# Editing a minibinder against a Streptomyces peptidoglycan-binding protein

The target is a peptidoglycan-binding protein from an unclassified Streptomyces.

Target sequence: MNTGSADRNTIGLGSTGPEVEDLQQRLGQLYLYLGSADGIFTRDVQVALSRFQKARNIPEELGTYGPMTRGALVAETDSSDRDSYAQAAPRGRNR

Starting binder: SEEEKEELEEILDKLIDILVDLMAEKYKIRDSGGSSDDVKKIEKITDIVSDILDYVRELKAEA

Structure prediction before any mutation:
Amino acid sequence: MNTGSADRNTIGLGSTGPEVEDLQQRLGQLYLYLGSADGIFTRDVQVALSRFQKARNIPEELGTYGPMTRGALVAETDSSDRDSYAQAAPRGRNR
Amino acid sequence: SEEEKEELEEILDKLIDILVDLMAEKYKIRDSGGSSDDVKKIEKITDIVSDILDYVRELKAEA
């Protein structure tokens, strides 16, 4: 069966949306992605994702957020609103 | 200074590389059914490196 229709569901460089925002937050929890969780899949996100995939030995294309990568990332991170802190909030800056 | 920012960025890159290595080792131990004590030790080291990384991020932002 051809899986070509799944290309629209593949998250990678250039993708946008809430799934990318969630990915960024989780990569931030691991300190692999230090930018904003703005929902834009940039090269920085791609690098961070590739590093996670290599560390976890995910058998999916590096830099592409597939279902196996998503499952592994979710298992290693917490999507709790209290702890998903990707916003550039003042961290110890009370000036 | 711009020189300080470049040095701090290089340090950040090295800290992230260390985190990746720690993560890979943690997963290897966990996936093979290894000792939970070994995993906890790696997690403690990971926390320390993460704290250092946060501090370096602040230094870079203020340099």

Every structure and binding outcome here comes from computation, not measurement.

## Trial 1: Y27K + D54E + E58D

Problem: The starting binder is our template, the best design so far. Its Y27 rests against target F52, A55, R56 and E76, its D54 hydrogen-bonds to target Y31, and its E58 makes no consistent contact. What do a lysine and two acid swaps do?

Solution: Predicted binding is greatly reduced, with no reliable bound structure. Losing the aromatic ring is a plausible cause, though the edits are not separated.

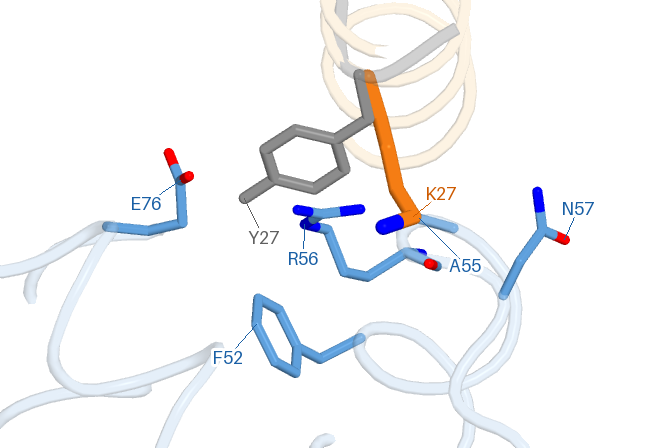
Y27K, with the old side chain gray, the new one orange, and target residues including F52, R56 and E76 blue. These views use one predicted model apiece and draw its polar contacts as dashes; only those that persist from model to model count as bonds in the text.

## Trial 2: M23K + A24K

Problem: On the binder's first helix, M23 contacts target L30, L32, F52 and A55, while A24 touches target A55. How do lysines fare here?

Solution: They are expected to hurt badly, and no dependable complex emerges. Burying charge against these nonpolar residues is probably costly.

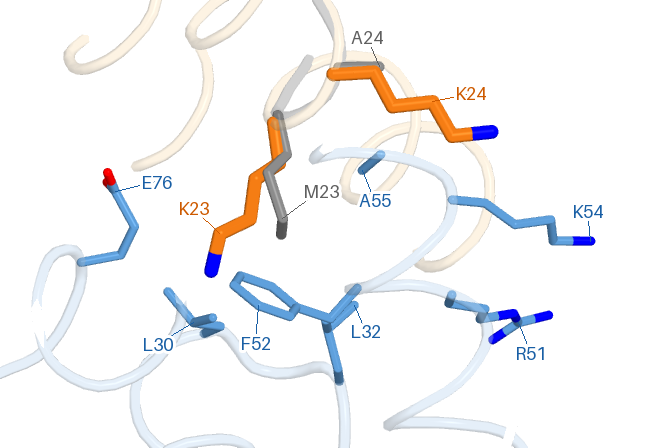
M23K + A24K near target L30, L32, F52 and A55.

## Trial 3: A24L + Y27M + D31G

Problem: Binder A24 and Y27 share target A55, and binder D31 forms a salt bridge with target R56. What if all three change?

Solution: Predicted affinity decreases sharply, and the binder's placement becomes uncertain. Added bulk, a missing ring or a lost charge could each be responsible.

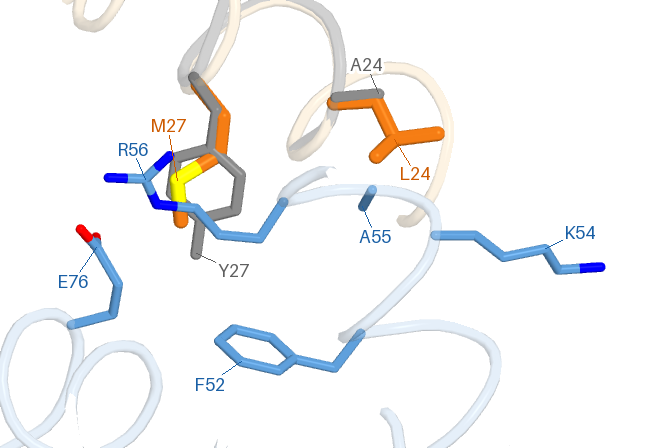
A24L + Y27M near target F52, A55, R56 and E76.

## Trial 4: L19D + M23L + Y27F

Problem: Binder L19 leans on target Y31, while binder M23 and Y27 meet target F52 and A55. How does an acid combine with two conservative edits?

Solution: This is expected to be a weaker binder, with no trustworthy contacts to inspect. Aspartate may be a poor partner for the target's tyrosine ring, but its effect is not isolated.

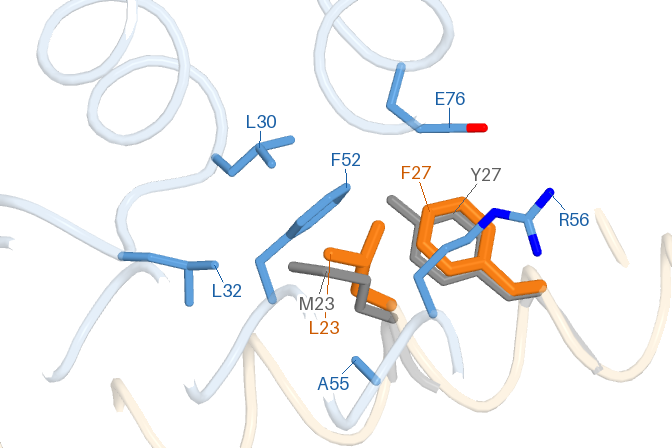
M23L + Y27F near target L30, L32, F52 and A55.

## Trial 5: A24G + L53F

Problem: Binder A24 touches target A55, and L53, on the binder's second helix, contacts target Y31 and L34. What follows from shrinking one and enlarging the other?

Solution: The pair is predicted to be strongly deleterious, leaving the binding mode unresolved. Glycine may loosen the helix, and phenylalanine may crowd its neighbors.

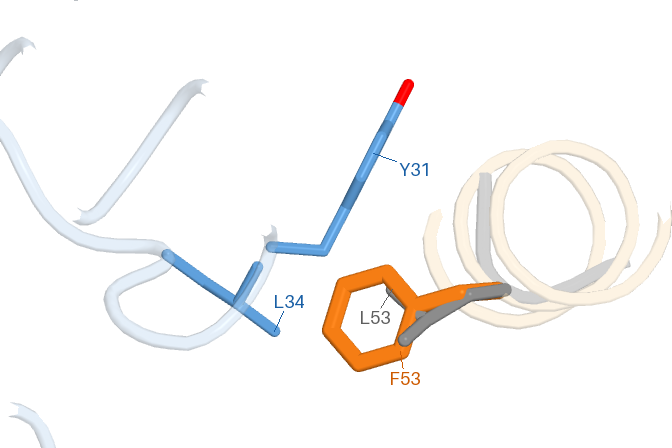
L53F beside target Y31 and L34.

## Trial 6: L19A

Problem: Binder L19 lies against target Y31. Does trimming it to alanine matter?

Solution: Predicted binding is greatly reduced, and no convincing complex forms. Leucine's nonpolar bulk probably supports the target's ring in a way a methyl group cannot.

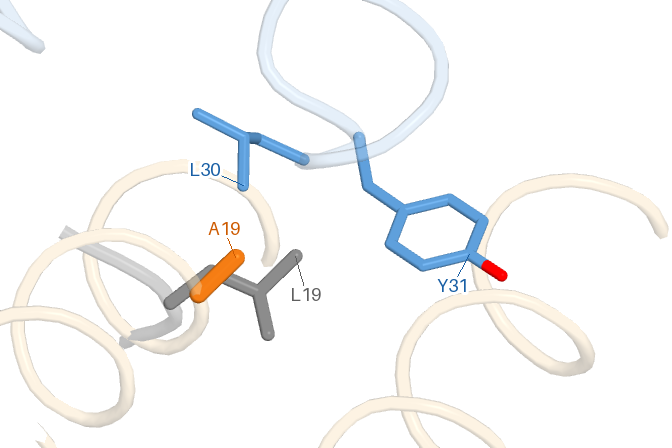
L19A beside target L30 and Y31.

## Trial 7: R30K + D54H + E58D

Problem: Binder R30 pairs with target E76, binder D54 hydrogen-bonds to target Y31, and binder E58 has no regular partner. What do these replacements do?

Solution: Predicted affinity decreases. K30 and D58 make no lasting contact, and H54 only grazes target Y31. Binder Y27 gains hydrogen bonds to target R56 and E76, but binder D31 loses its salt bridge. The losses seem to outweigh the gains.

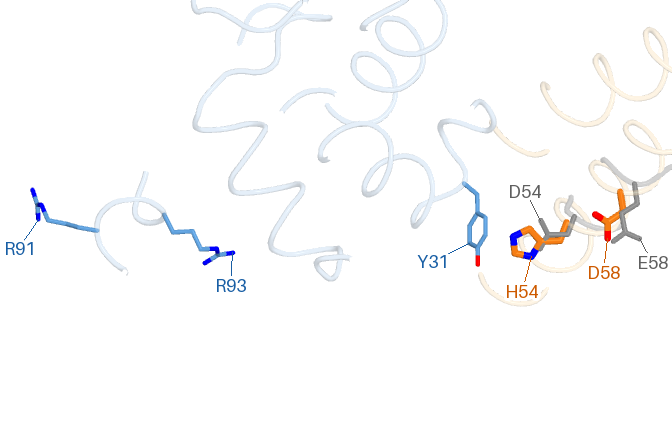
D54H + E58D with target Y31, R91 and R93.

## Trial 8: R30A

Problem: Binder R30 forms a salt bridge with target E76 but also sits near the like charge of target R56. What happens with alanine?

Solution: The edit is predicted to be about neutral, so the template stays. A30 has no stable contact, while binder Y27 gains a hydrogen bond to target E76. Arginine's attraction and repulsion may roughly cancel.

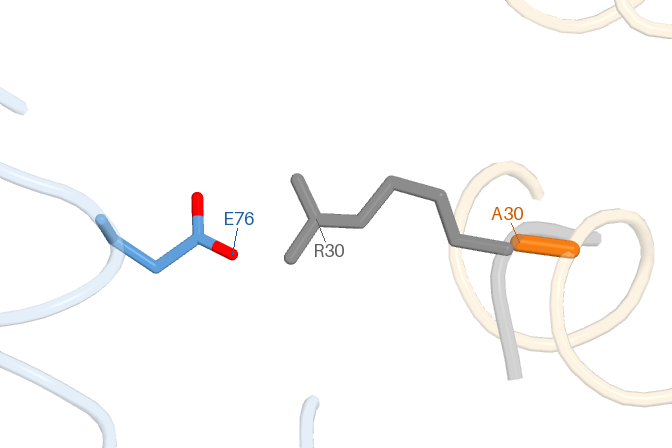
R30A with target E76.

## Trial 9: Y27K + R57G

Problem: Binder Y27 covers the patch around target F52, and binder R57 touches target L34 and hydrogen-bonds to its backbone. How do lysine and glycine compare?

Solution: This is expected to be a much weaker binder, without a settled placement. Contacts on both helices are probably lost, so neither edit can be singled out.

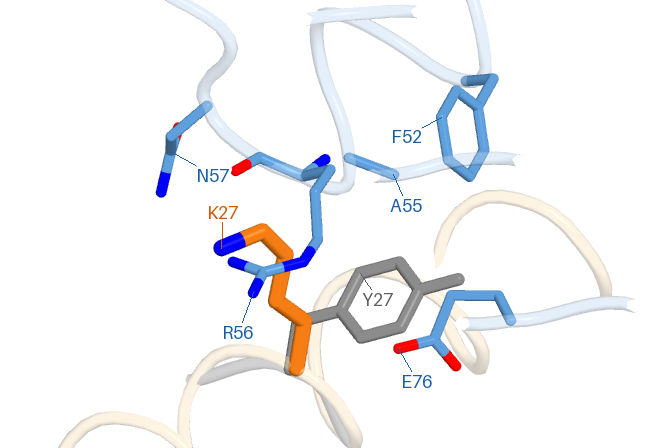
Y27K near target F52, A55, R56 and E76.

## Trial 10: D31R + S50V

Problem: Binder D31 pairs with target R56, and binder S50 touches target Y31. What comes of reversing the charge and adding a branched side chain?

Solution: The edits are expected to hurt severely, leaving no reliable structure. Repulsion between the new arginine and target R56 is plausible, though valine could contribute.

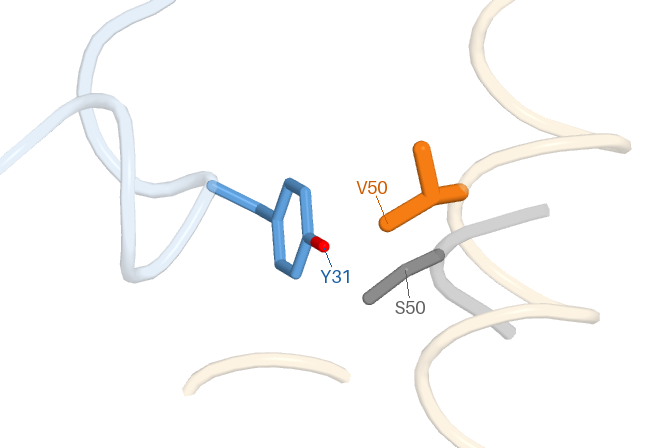
S50V beside target Y31.

## Trial 11: Y27W

Problem: Binder Y27 lies across target F52, A55, R56 and E76. How does a larger ring system fare?

Solution: Predicted binding is improved, and this becomes the template. W27 keeps those partners and hydrogen-bonds to target E76, although binder M23 slips away from target F52 and A55. The broad indole and its hydrogen bond likely outweigh that loss.

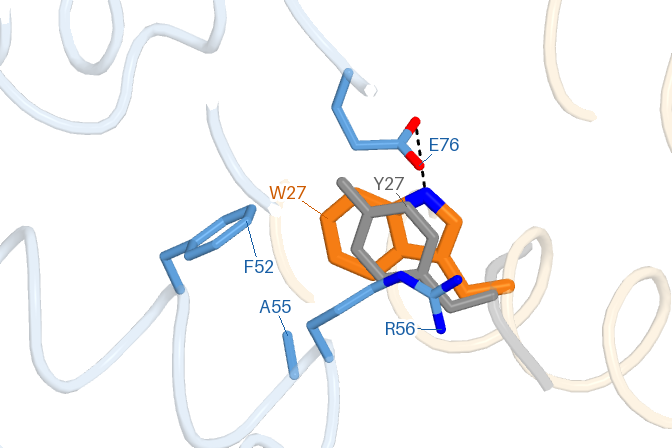
Y27W against target F52, A55, R56 and E76.

## Trial 12: A24L

Problem: Binder A24 faces target A55. What does leucine do on its own?

Solution: Predicted affinity decreases steeply, and the binder cannot be placed with confidence. The helices probably approach too closely here to admit leucine.

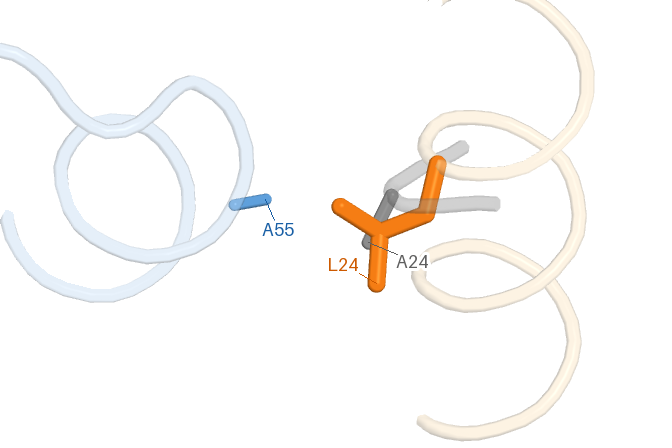
A24L beside target A55.

## Trial 13: W27F + S50R + L53V

Problem: Binder W27 covers target F52 and hydrogen-bonds to target E76. Binder S50 and L53 touch target Y31, with L53 also reaching target L34. What do two smaller side chains and one longer one bring?

Solution: This is expected to be a much stronger binder, and all three edits enter the template. F27 keeps the packing without the hydrogen bond, R50 reaches target L30 as well as Y31, and V53 retains leucine's partners. Binder M23 regains target F52 and A55, and binder L12 meets target L34. A closer overall fit may explain the gain, but no single edit can be credited.

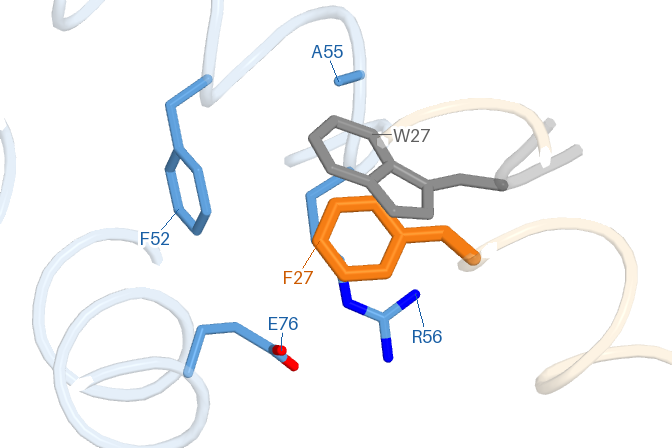
W27F against target F52, A55, R56 and E76.

## Trial 14: V20A + M23L

Problem: Binder V20 touches target R51, and binder M23 contacts target L30, L32, F52 and A55. What do shorter nonpolar side chains do?

Solution: They are expected to help, and both join the template. A20 only brushes target L32, R51 and A55, L23 keeps target F52 and A55, and binder L12 leaves target L34. These sparser contacts do not explain the improvement.

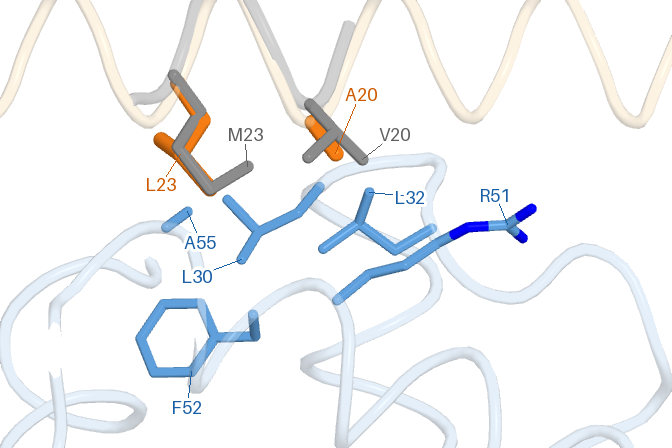
V20A + M23L near target L32, R51, F52 and A55.

## Trial 15: L23K

Problem: Binder L23 nestles against target F52 and A55. What is the effect of lysine?

Solution: It is predicted to be highly deleterious, and no clear bound arrangement remains. This nonpolar patch probably cannot compensate for stripping water from a charged group.

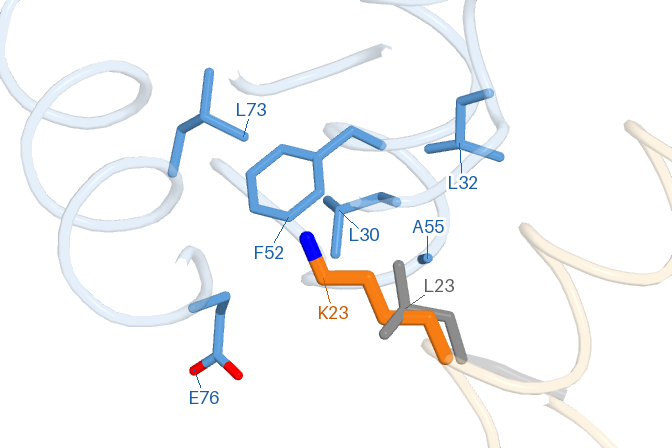
L23K near target L30, L32, F52 and A55.

## Trial 16: D31E + D54E

Problem: Binder D31 pairs with target R56, and binder D54 touches and hydrogen-bonds to target Y31. Does lengthening each acid by one carbon matter?

Solution: Predicted binding is greatly reduced. E54 preserves the interactions with target Y31, whereas E31 loses the salt bridge. That makes D31E the likelier cause, although it is not tested alone.

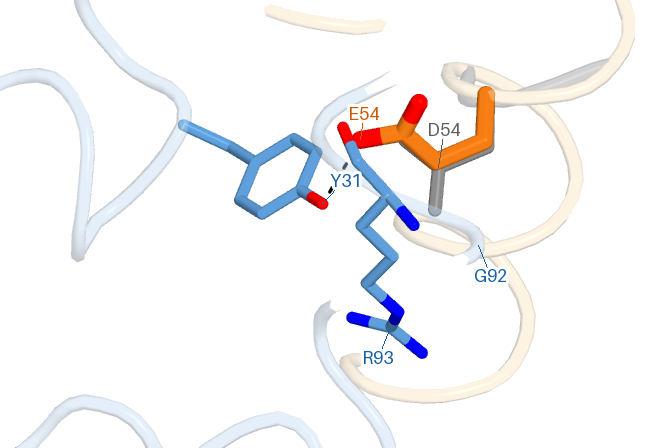
D54E with target Y31, G92 and R93.

## Trial 17: L23E

Problem: Binder L23 contacts target F52 and A55. How does a negative charge fare there?

Solution: Predicted affinity decreases sharply. E23 forms a salt bridge with target R56 but sits near the like charge of target E76. Binder D13 and I16 lose target R51, and binder F27 loses target F52. The new ion pair apparently cannot repay the repulsion and disturbed packing.

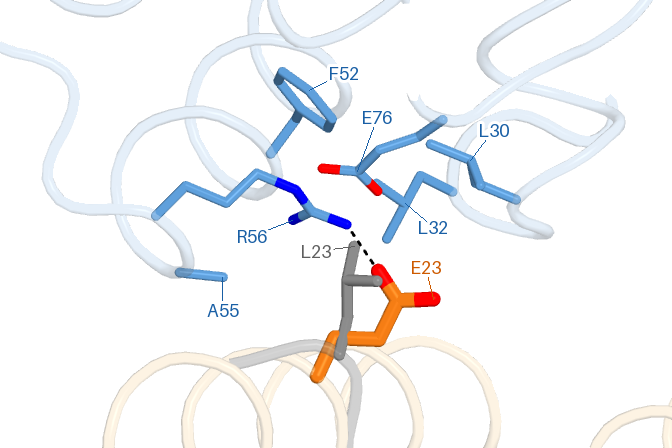
L23E near target F52, A55, R56 and E76.

## The final design: V20A + M23L + Y27F + S50R + L53V

The template from trial 14 is the best overall, with predicted binding greatly improved over the start.

Final binder: SEEEKEELEEILDKLIDILADLLAEKFKIRDSGGSSDDVKKIEKITDIVRDIVDYVRELKAEA

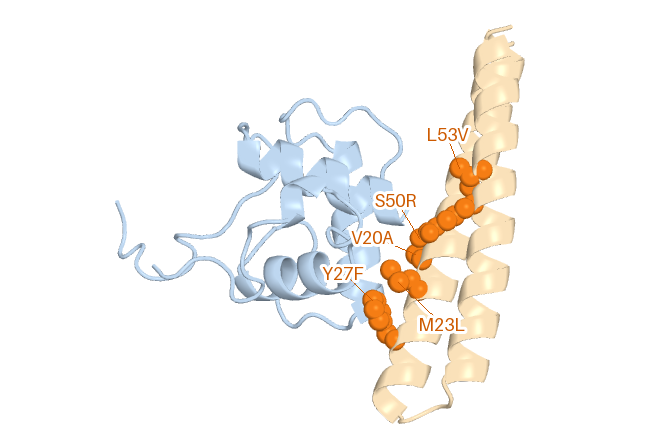
The final complex, with the target pale blue, the binder pale orange and side chains that differ from the start as orange spheres.

## What this target wants from a binder

The predictions favor nonpolar packing over target F52 and A55, supplied by leucine at binder position 23, alanine at 24 and an aromatic ring at 27. Around target Y31 and L34, they favor keeping binder L19, with D54 and R57 providing hydrogen bonds. Binder F27, R50 and V53 are supported as a group, and A20 and L23 as a pair.

The best modelled complex also meets the target's arginines with acids: binder D13 and D17 for target R51, and binder D31 for target R56. Binder R30 appears dispensable, at least in the starting design.

The predictions argue against either charge at binder position 23, leucine's bulk at 24 and trimming 19 to alanine. Less directly, since these edits come only in combinations, they also discourage removing the ring at 27 or replacing D31, even with glutamate.